# Tuning a minibinder against a nucleotidyltransferase, round by round

The target is a polymerase beta nucleotidyltransferase domain-containing protein from an unclassified Candidatus Latescibacteria organism, and the sequence here may be just one domain of it. Its binding site combines a helix, a neighboring strand and nearby loops.

Target sequence: MRPLEDYIAYWKQQAVKQVNVDVDIRDRATREARQLAGVLAQTYSAKKVYLFGSLARKDTRFAGTSDIDLVVEGLPPDCFYEALGDLLTRSDFMVDLKPLEGLCEPLRSRIGREGILLYG

Starting minibinder, 65 residues long: MRKLTREERRRNRRKFRHMVRKYRRFRRQGINYSSEEVKRVLVRFLEENGPDPELIELLEEVLAE

The two are predicted to dock like this:
Amino acid sequence: MRPLEDYIAYWKQQAVKQVNVDVDIRDRATREARQLAGVLAQTYSAKKVYLFGSLARKDTRFAGTSDIDLVVEGLPPDCFYEALGDLLTRSDFMVDLKPLEGLCEPLRSRIGREGILLYG
Amino acid sequence: MRKLTREERRRNRRKFRHMVRKYRRFRRQGINYSSEEVKRVLVRFLEENGPDPELIELLEEVLAE
Repeated sequence: MRPLEDYIAYWKQQAVKQVNVDVDIRDRATREARQLAGVLAQTYSAKKVYLFGSLARKDTRFAGTSDIDLVVEGLPPDCFYEALGDLLTRSDFMVDLKPLEGLCEPLRSRIGREGILLYG
Repeated sequence: MRKLTREERRRNRRKFRHMVRKYRRFRRQGINYSSEEVKRVLVRFLEENGPDPELIELLEEVLAE
């Protein structure tokens, strides 16, 4: 019997499975983020939508408990909570929505450098 | 209306609490959205995603603010 070799093989297989799961989650969240940007644009008349945070950066881990971070430009203020609730109901992920107009430096500049433009 | 799984209930609680925290943060910053808009959104979320006694209690707290 080779229990040490079997144990090592099991844990190597689990590590590969976890990497594949992480890639699948990131792909799903990215597709969902694009769909949510479409909702903000078409239903709520947002002018621009940026993806930000861990999903926008390749050097970070994105897990099922991570947030889809969206920054929106030109969302009418009286629509904000309605839009947030709609996105959260549609999404399998947690969604954080921030109006660009309410951001201060240095975060506003970081959106321009690190963000991915999804609409606009 | 089907029965929610344990994981779905946990996710709904996290989302609802997130909306409440965002409202309270904006109020603290002087950015006030109408209480009617916040109330409507929070009630609709519970109707669409399933009521939860813990979240109903939190809703009552928000409505009293």

The target's helix presents Phe80, Tyr81, Glu82, Leu84, Gly85, Leu88 and Thr89, while Met94 leads into a strand running from Val95 to Pro99. The binder meets this surface with its first two helices and the loop between them. However plausible they look, all structures and binding effects here are computed, and none is measured.

Each round mutates the reference, the leading design at that point, and is compared with it.

## Round 1: Phe45

Changing the binder's phenylalanine 45 to tyrosine makes predicted binding much weaker. Phe45, on the second helix, rests against the target's Leu88. With tyrosine, the model cannot place the binder reliably, so there are no new contacts to inspect. The added hydroxyl may be costly in greasy surroundings with no hydrogen-bond partner.

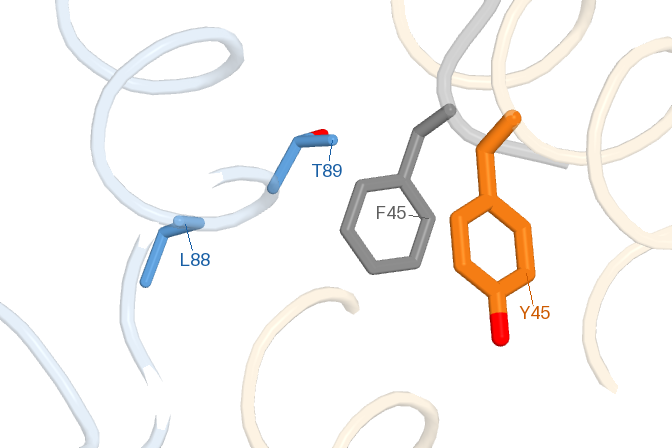
Phenylalanine 45 to tyrosine, overlaid on the earlier pose near Leu88 and Thr89, with the old side chain gray, the new one orange and target residues blue. Here and below, any dashes link polar atoms that lie close in one sampled model; some don't hold up in repeat predictions, and the text doesn't count them.

## Round 2: Glu48

Mutating glutamate 48 to aspartate leaves predicted affinity about the same. Both acids only graze the target's Thr89 from the binder's second helix, so shortening the side chain probably gives up little. The reference stays.

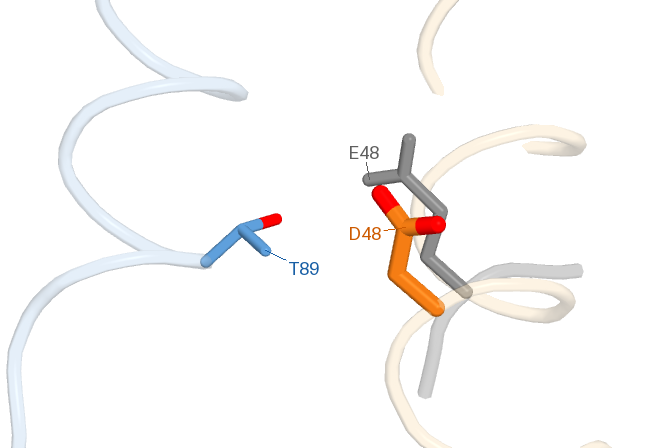
Glutamate 48 to aspartate, beside the target's Thr89.

## Round 3: Glu37

The calculation is essentially indifferent to changing glutamate 37 to aspartate. Glu37, also on the binder's second helix, brushes the target from Asp78 through Glu82, whereas aspartate skims only Asp78 and Tyr81. These contacts are faint to begin with, and the mutation is not kept.

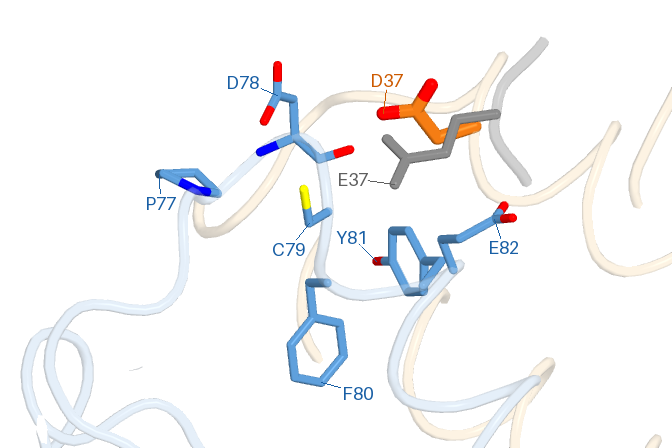
Glutamate 37 to aspartate, with target residues Pro77 through Glu82.

## Round 4: Glu37 and Val41

With glutamate 37 to alanine and valine 41 to glutamate, predicted affinity falls. Ala37 retains only a slight touch on the target's Tyr81. Glu41 lies against the target's Tyr81 and Glu82, as valine does, but brings one negative charge close to another. Repulsion could explain the loss, despite a new contact between binder His18 and target Leu88, though the two mutations cannot be separated.

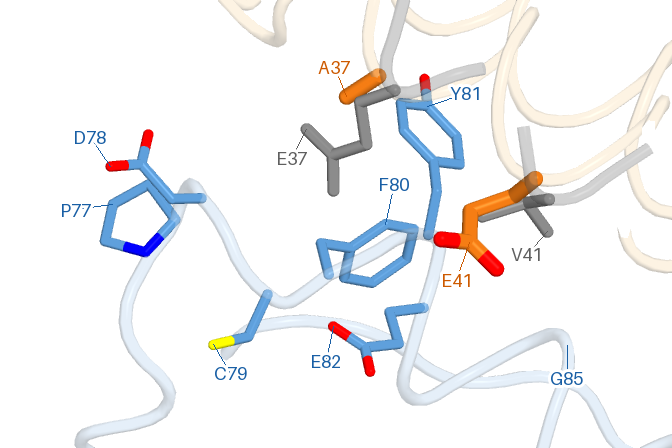
Valine 41 to glutamate and glutamate 37 to alanine, with target residues including Tyr81, Glu82 and Gly85.

## Round 5: Leu4 and Val38

Pairing leucine 4 to valine with valine 38 to alanine gives stronger predicted binding. Position 4, in a binder loop, has no lasting target contact with either residue. On the second helix, Ala38 keeps valine's contact with the target's Tyr81.

Elsewhere, the binder's His18, Tyr33 and Glu37 gain contacts with the target's Leu88, Pro99 and Cys79, respectively. A smaller residue at 38 may let the surfaces settle closer, but this round tests only the pair. Both mutations enter the reference.

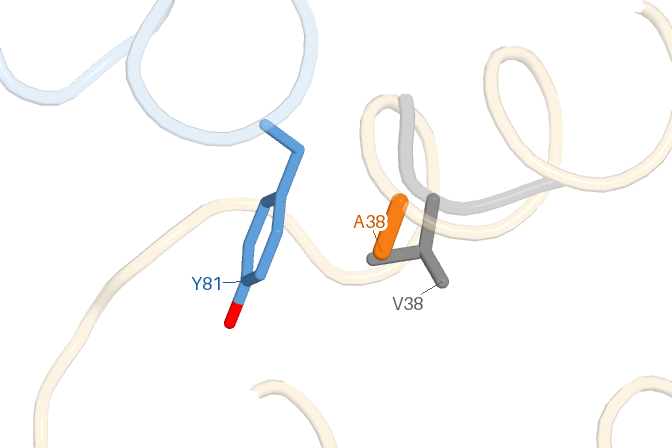
Valine 38 to alanine, next to the target's Tyr81.

## Round 6: His18

Predicted binding holds roughly steady when histidine 18 changes to arginine. From the binder's first helix, His18 touches the target's Leu88, Met94 and Asp96 and hydrogen-bonds to the Val95 backbone. Arginine keeps that bond and the Met94 contact, trading the others for a salt bridge to the target's Asp67. The exchange appears even, and histidine remains.

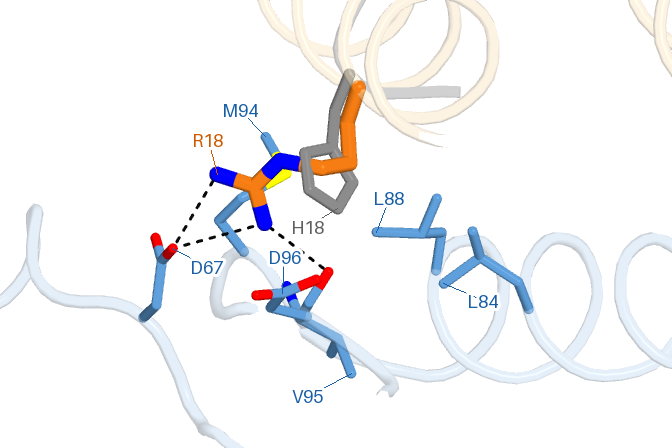
Histidine 18 to arginine, with target residues including Asp67, Leu88, Met94, Val95 and Asp96.

## Round 7: Met19

Mutating methionine 19 to asparagine makes the design far less likely to bind, by the model. Met19 extends from the binder's first helix onto the target's Leu84 and Leu88. The variant has no dependable docked structure, but a short, polar amide is plausibly a poor substitute for a flexible, oily chain against leucines.

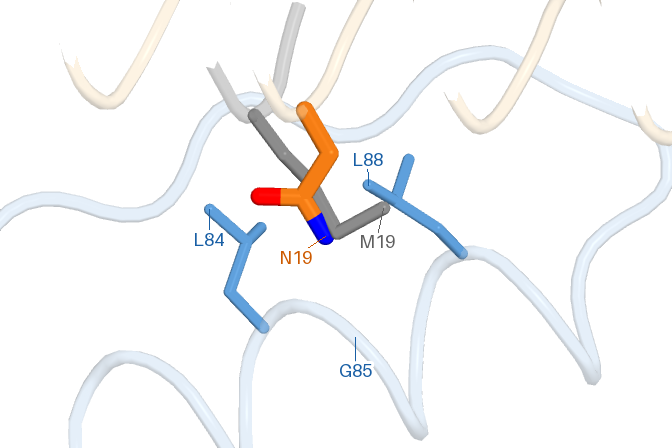
Methionine 19 to asparagine, with the target's Leu84, Gly85 and Leu88.

## Round 8: Glu37 and Ala38

The combination of glutamate 37 to aspartate and alanine 38 to leucine is disfavored by the calculation. In the current reference, binder Glu37 sits against the target's Cys79 and Tyr81 and hydrogen-bonds to the backbone of Phe80, Tyr81 and Glu82. Aspartate loses those bonds and just grazes Asp78 and Tyr81, while Leu38 still meets Tyr81.

Aspartate makes little difference in round 3, but glutamate now has more to lose. Its shortening, leucine's bulk or both could be responsible.

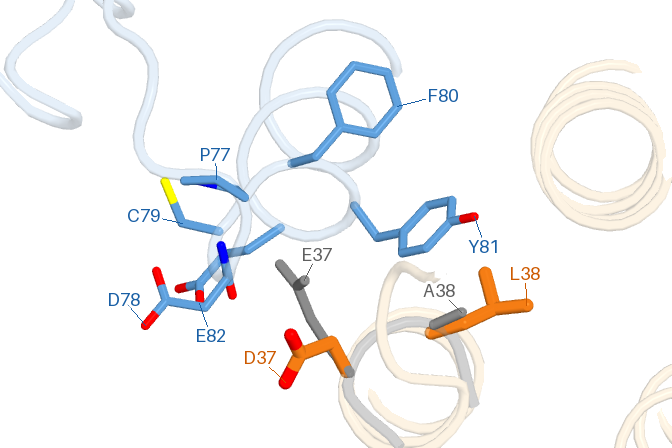
Glutamate 37 to aspartate and alanine 38 to leucine, with target residues Pro77 through Glu82.

## Round 9: Ala38

Predicted affinity is lower after mutating alanine 38 to glutamate. The new side chain still touches the target's Tyr81, but the interface shifts. Binder His18 leaves target Leu88, and binder Tyr33 leaves target Phe80. Gains, including a hydrogen bond from binder Asn49 to target Thr89, apparently do not compensate. A long, charged residue may fit poorly this near the Tyr81 ring.

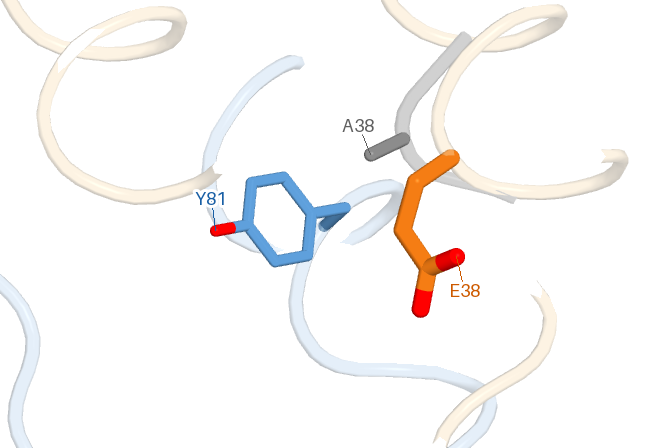
Alanine 38 to glutamate, beside the target's Tyr81.

## Round 10: Met19

Changing methionine 19 to aspartate sharply weakens predicted binding. The binder's contact with the target's Leu84 and Leu88 is at stake, and the model finds no convincing arrangement for the variant. Stripping water from a carboxylate to press it against leucines is expensive, a likely cost on top of the lost nonpolar surface.

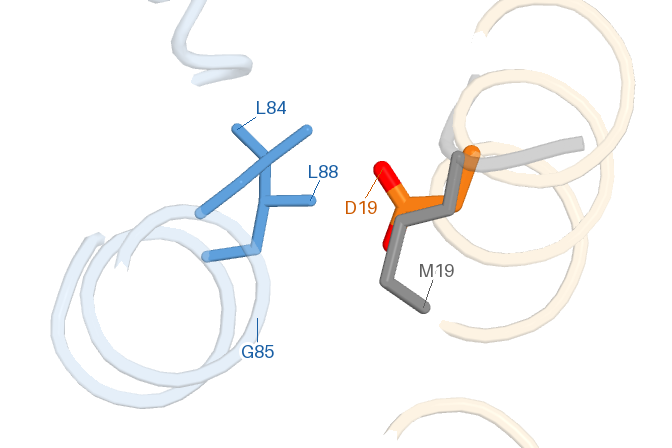
Methionine 19 to aspartate, superimposed on the earlier pose with the target's Leu84, Gly85 and Leu88.

## Round 11: Lys15

Mutating lysine 15 to serine produces no clear change in predicted affinity. Lys15, on the binder's first helix, lies along the target's Leu88 and Met94 and hydrogen-bonds to the backbone of Leu88 and Ser91. Serine keeps only the side-by-side contact with Leu88, while binder Glu37 picks up target Asp78. Lysine's bonds may be worth less than they look, perhaps because water competes for them. The reference keeps lysine.

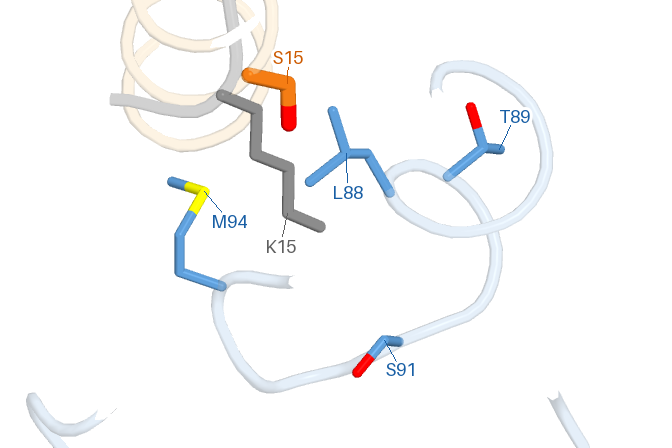
Lysine 15 to serine, with the target's Leu88, Thr89, Ser91 and Met94.

## Round 12: Ala38

With alanine 38 to threonine, predicted affinity falls steeply. Threonine still touches the target's Tyr81, but the binder's His18, Tyr33 and Glu37 lose their respective contacts with the target's Leu88, Pro99 and Cys79. These are the very contacts gained in round 5. Threonine branches next to the backbone, like valine, and may prop the surfaces apart in a similar way.

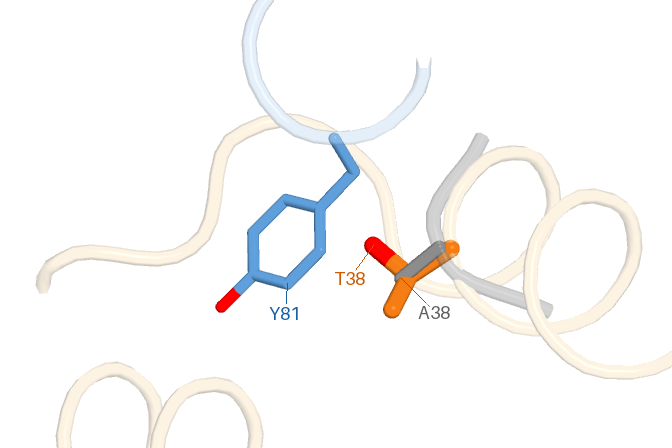
Alanine 38 to threonine, against the target's Tyr81.

## Round 13: Met19

Predicted binding is weaker when methionine 19 changes to glutamine. Glutamine still reaches the target's Leu84 and Leu88, although binder Lys15 loses its hydrogen bond to the target's Ser91 backbone. The penalty is milder than with asparagine or aspartate, suggesting that length preserves some of the fit while a polar tip remains a drawback.

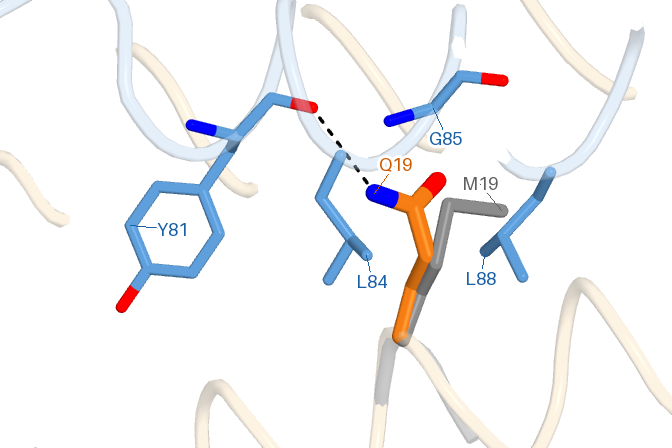
Methionine 19 to glutamine, with the target's Tyr81, Leu84, Gly85 and Leu88.

## Round 14: Leu63

Changing leucine 63 to lysine raises predicted affinity. This position is on the binder's third helix, and neither residue makes a sustained contact with the target, so the interface does not explain the result. An effect on the binder's own fold or charge is possible. Lys63 joins the reference.

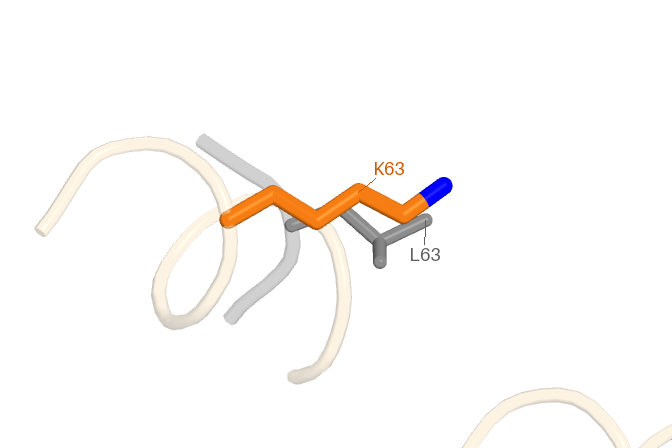
Leucine 63 to lysine, with no target residue near enough to show.

## Round 15: Tyr23

The calculation disfavors tyrosine 23 to leucine. Both side chains reach from the binder's first helix to the target's Tyr81, so the identity of the partner does not account for the difference. A broad aromatic ring may simply fit that tyrosine better than a branched aliphatic chain does.

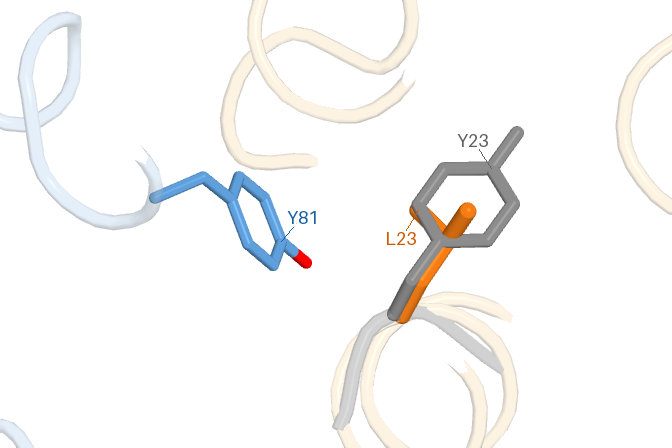
Tyrosine 23 to leucine, next to the target's Tyr81.

## Round 16: Ala38 and Lys63

Combining alanine 38 to valine with lysine 63 to leucine makes predicted affinity much lower. Position 63 stays clear of the target, and Val38 has no consistent contact with Tyr81. Binder His18 loses target Leu88, and binder Glu37 loses both the target's Cys79 and its bond to the Phe80 backbone. Binder Glu48 does gain a hydrogen bond to target Thr89.

The variant retains Val4, which suggests that this residue alone cannot sustain the earlier gains. How the loss divides between the two reversals is unresolved.

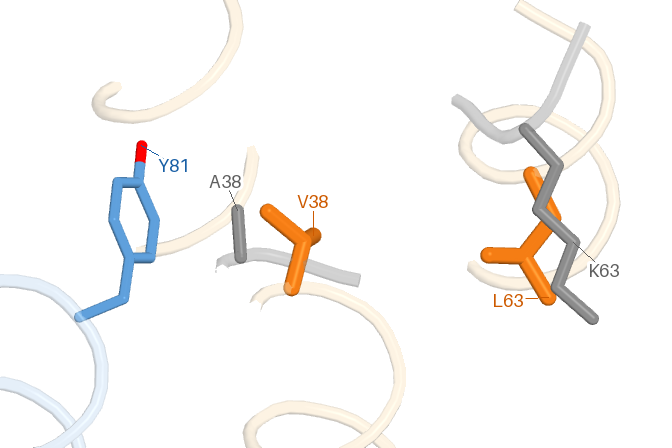
Alanine 38 to valine and lysine 63 to leucine, with the target's Tyr81.

## Round 17: Lys15 and Ala38

By the model, lysine 15 to glutamate together with alanine 38 to serine leaves the design much less likely to bind. In the reference, Lys15 touches the target's Leu88 and Met94 and bonds to the Leu88 backbone, while Ala38 meets Tyr81. No trustworthy complex emerges for the variant. Glutamate cannot donate lysine's hydrogen bond, and serine adds polarity beside a ring, but neither can be singled out.

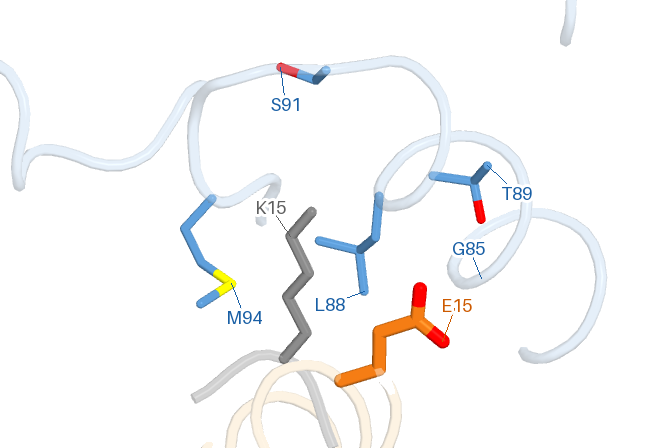
Lysine 15 to glutamate, with target residues including Leu88, Ser91 and Met94.

## Round 18: Val41

Mutating valine 41 to alanine strengthens predicted binding. Valine touches the target's Tyr81 and Glu82, while alanine keeps only Tyr81. The binder's Met19 now reaches target Gly85, its Glu37 meets target Asp78, and its Asn49 hydrogen-bonds to target Thr89, although Glu37 gives up its bond to the Phe80 backbone. Trimming the side chain seems to let the helices nest more closely, and Ala41 is carried into the reference.

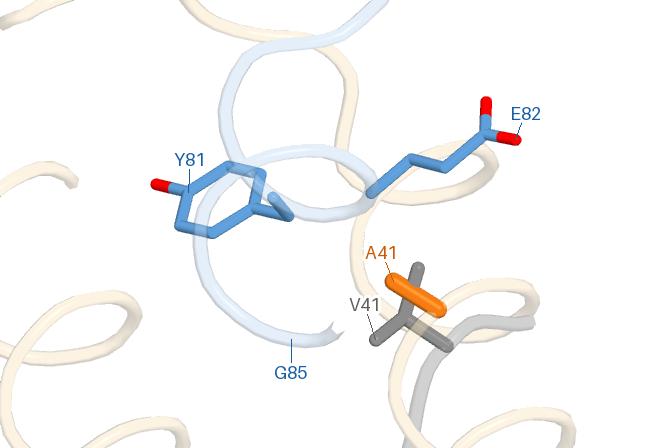
Valine 41 to alanine, with the target's Tyr81, Glu82 and Gly85.

## Round 19: Arg44

Predicted affinity is about unchanged by arginine 44 to lysine. Either residue forms a salt bridge from the binder's second helix to the target's Glu82, so a positive charge with enough reach appears sufficient. Arginine stays.

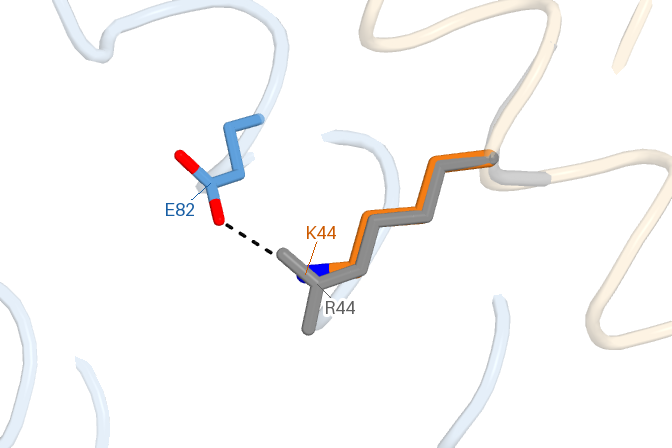
Arginine 44 to lysine, facing the target's Glu82.

## The final design

The best design overall comes from round 18 and carries leucine 4 to valine, valine 38 to alanine, valine 41 to alanine and leucine 63 to lysine. Its predicted binding is far stronger than that of the starting design, and the model is confident in the interface.

Final sequence: MRKVTREERRRNRRKFRHMVRKYRRFRRQGINYSSEEAKRALVRFLEENGPDPELIELLEEVKAE

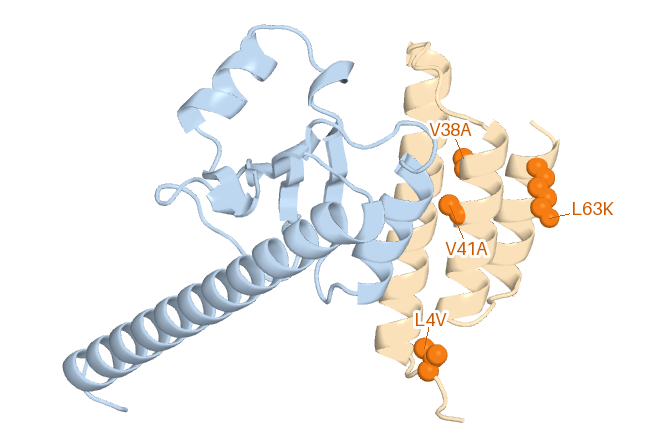
The final complex, with the target pale blue, the binder pale orange and side chains that differ from the start shown as orange spheres.

## What this target wants

The predictions favor a close, largely nonpolar fit along the target's helix. The target's Tyr81 is surrounded by the binder's aromatic Tyr23, Phe26 and Tyr33 and the small Ala38 and Ala41. Tyrosine is preferred over leucine at 23, while the other two rings go untested. The target's leucine patch is best served by hydrophobic binder residues: Met19 against Leu84 and Leu88, and Phe45 against Leu88.

The polar edges look more forgiving. The calculation accepts arginine or lysine at binder position 44 opposite the target's Glu82, histidine or arginine at 18 beside the strand, and lysine or serine at 15. The binder's Glu37 bonds to the target's backbone, and its Lys22 pairs with the target's Asp96, though neither contribution is isolated in the final interface. Lysine is favored at binder position 63 for reasons the contacts do not reveal.

The modelled results argue against polar residues at binder position 19, a hydroxyl on the ring at 45 and side chains larger than alanine at 38. At 41 they argue against valine's bulk and, more tentatively, against an acid next to the target's Glu82.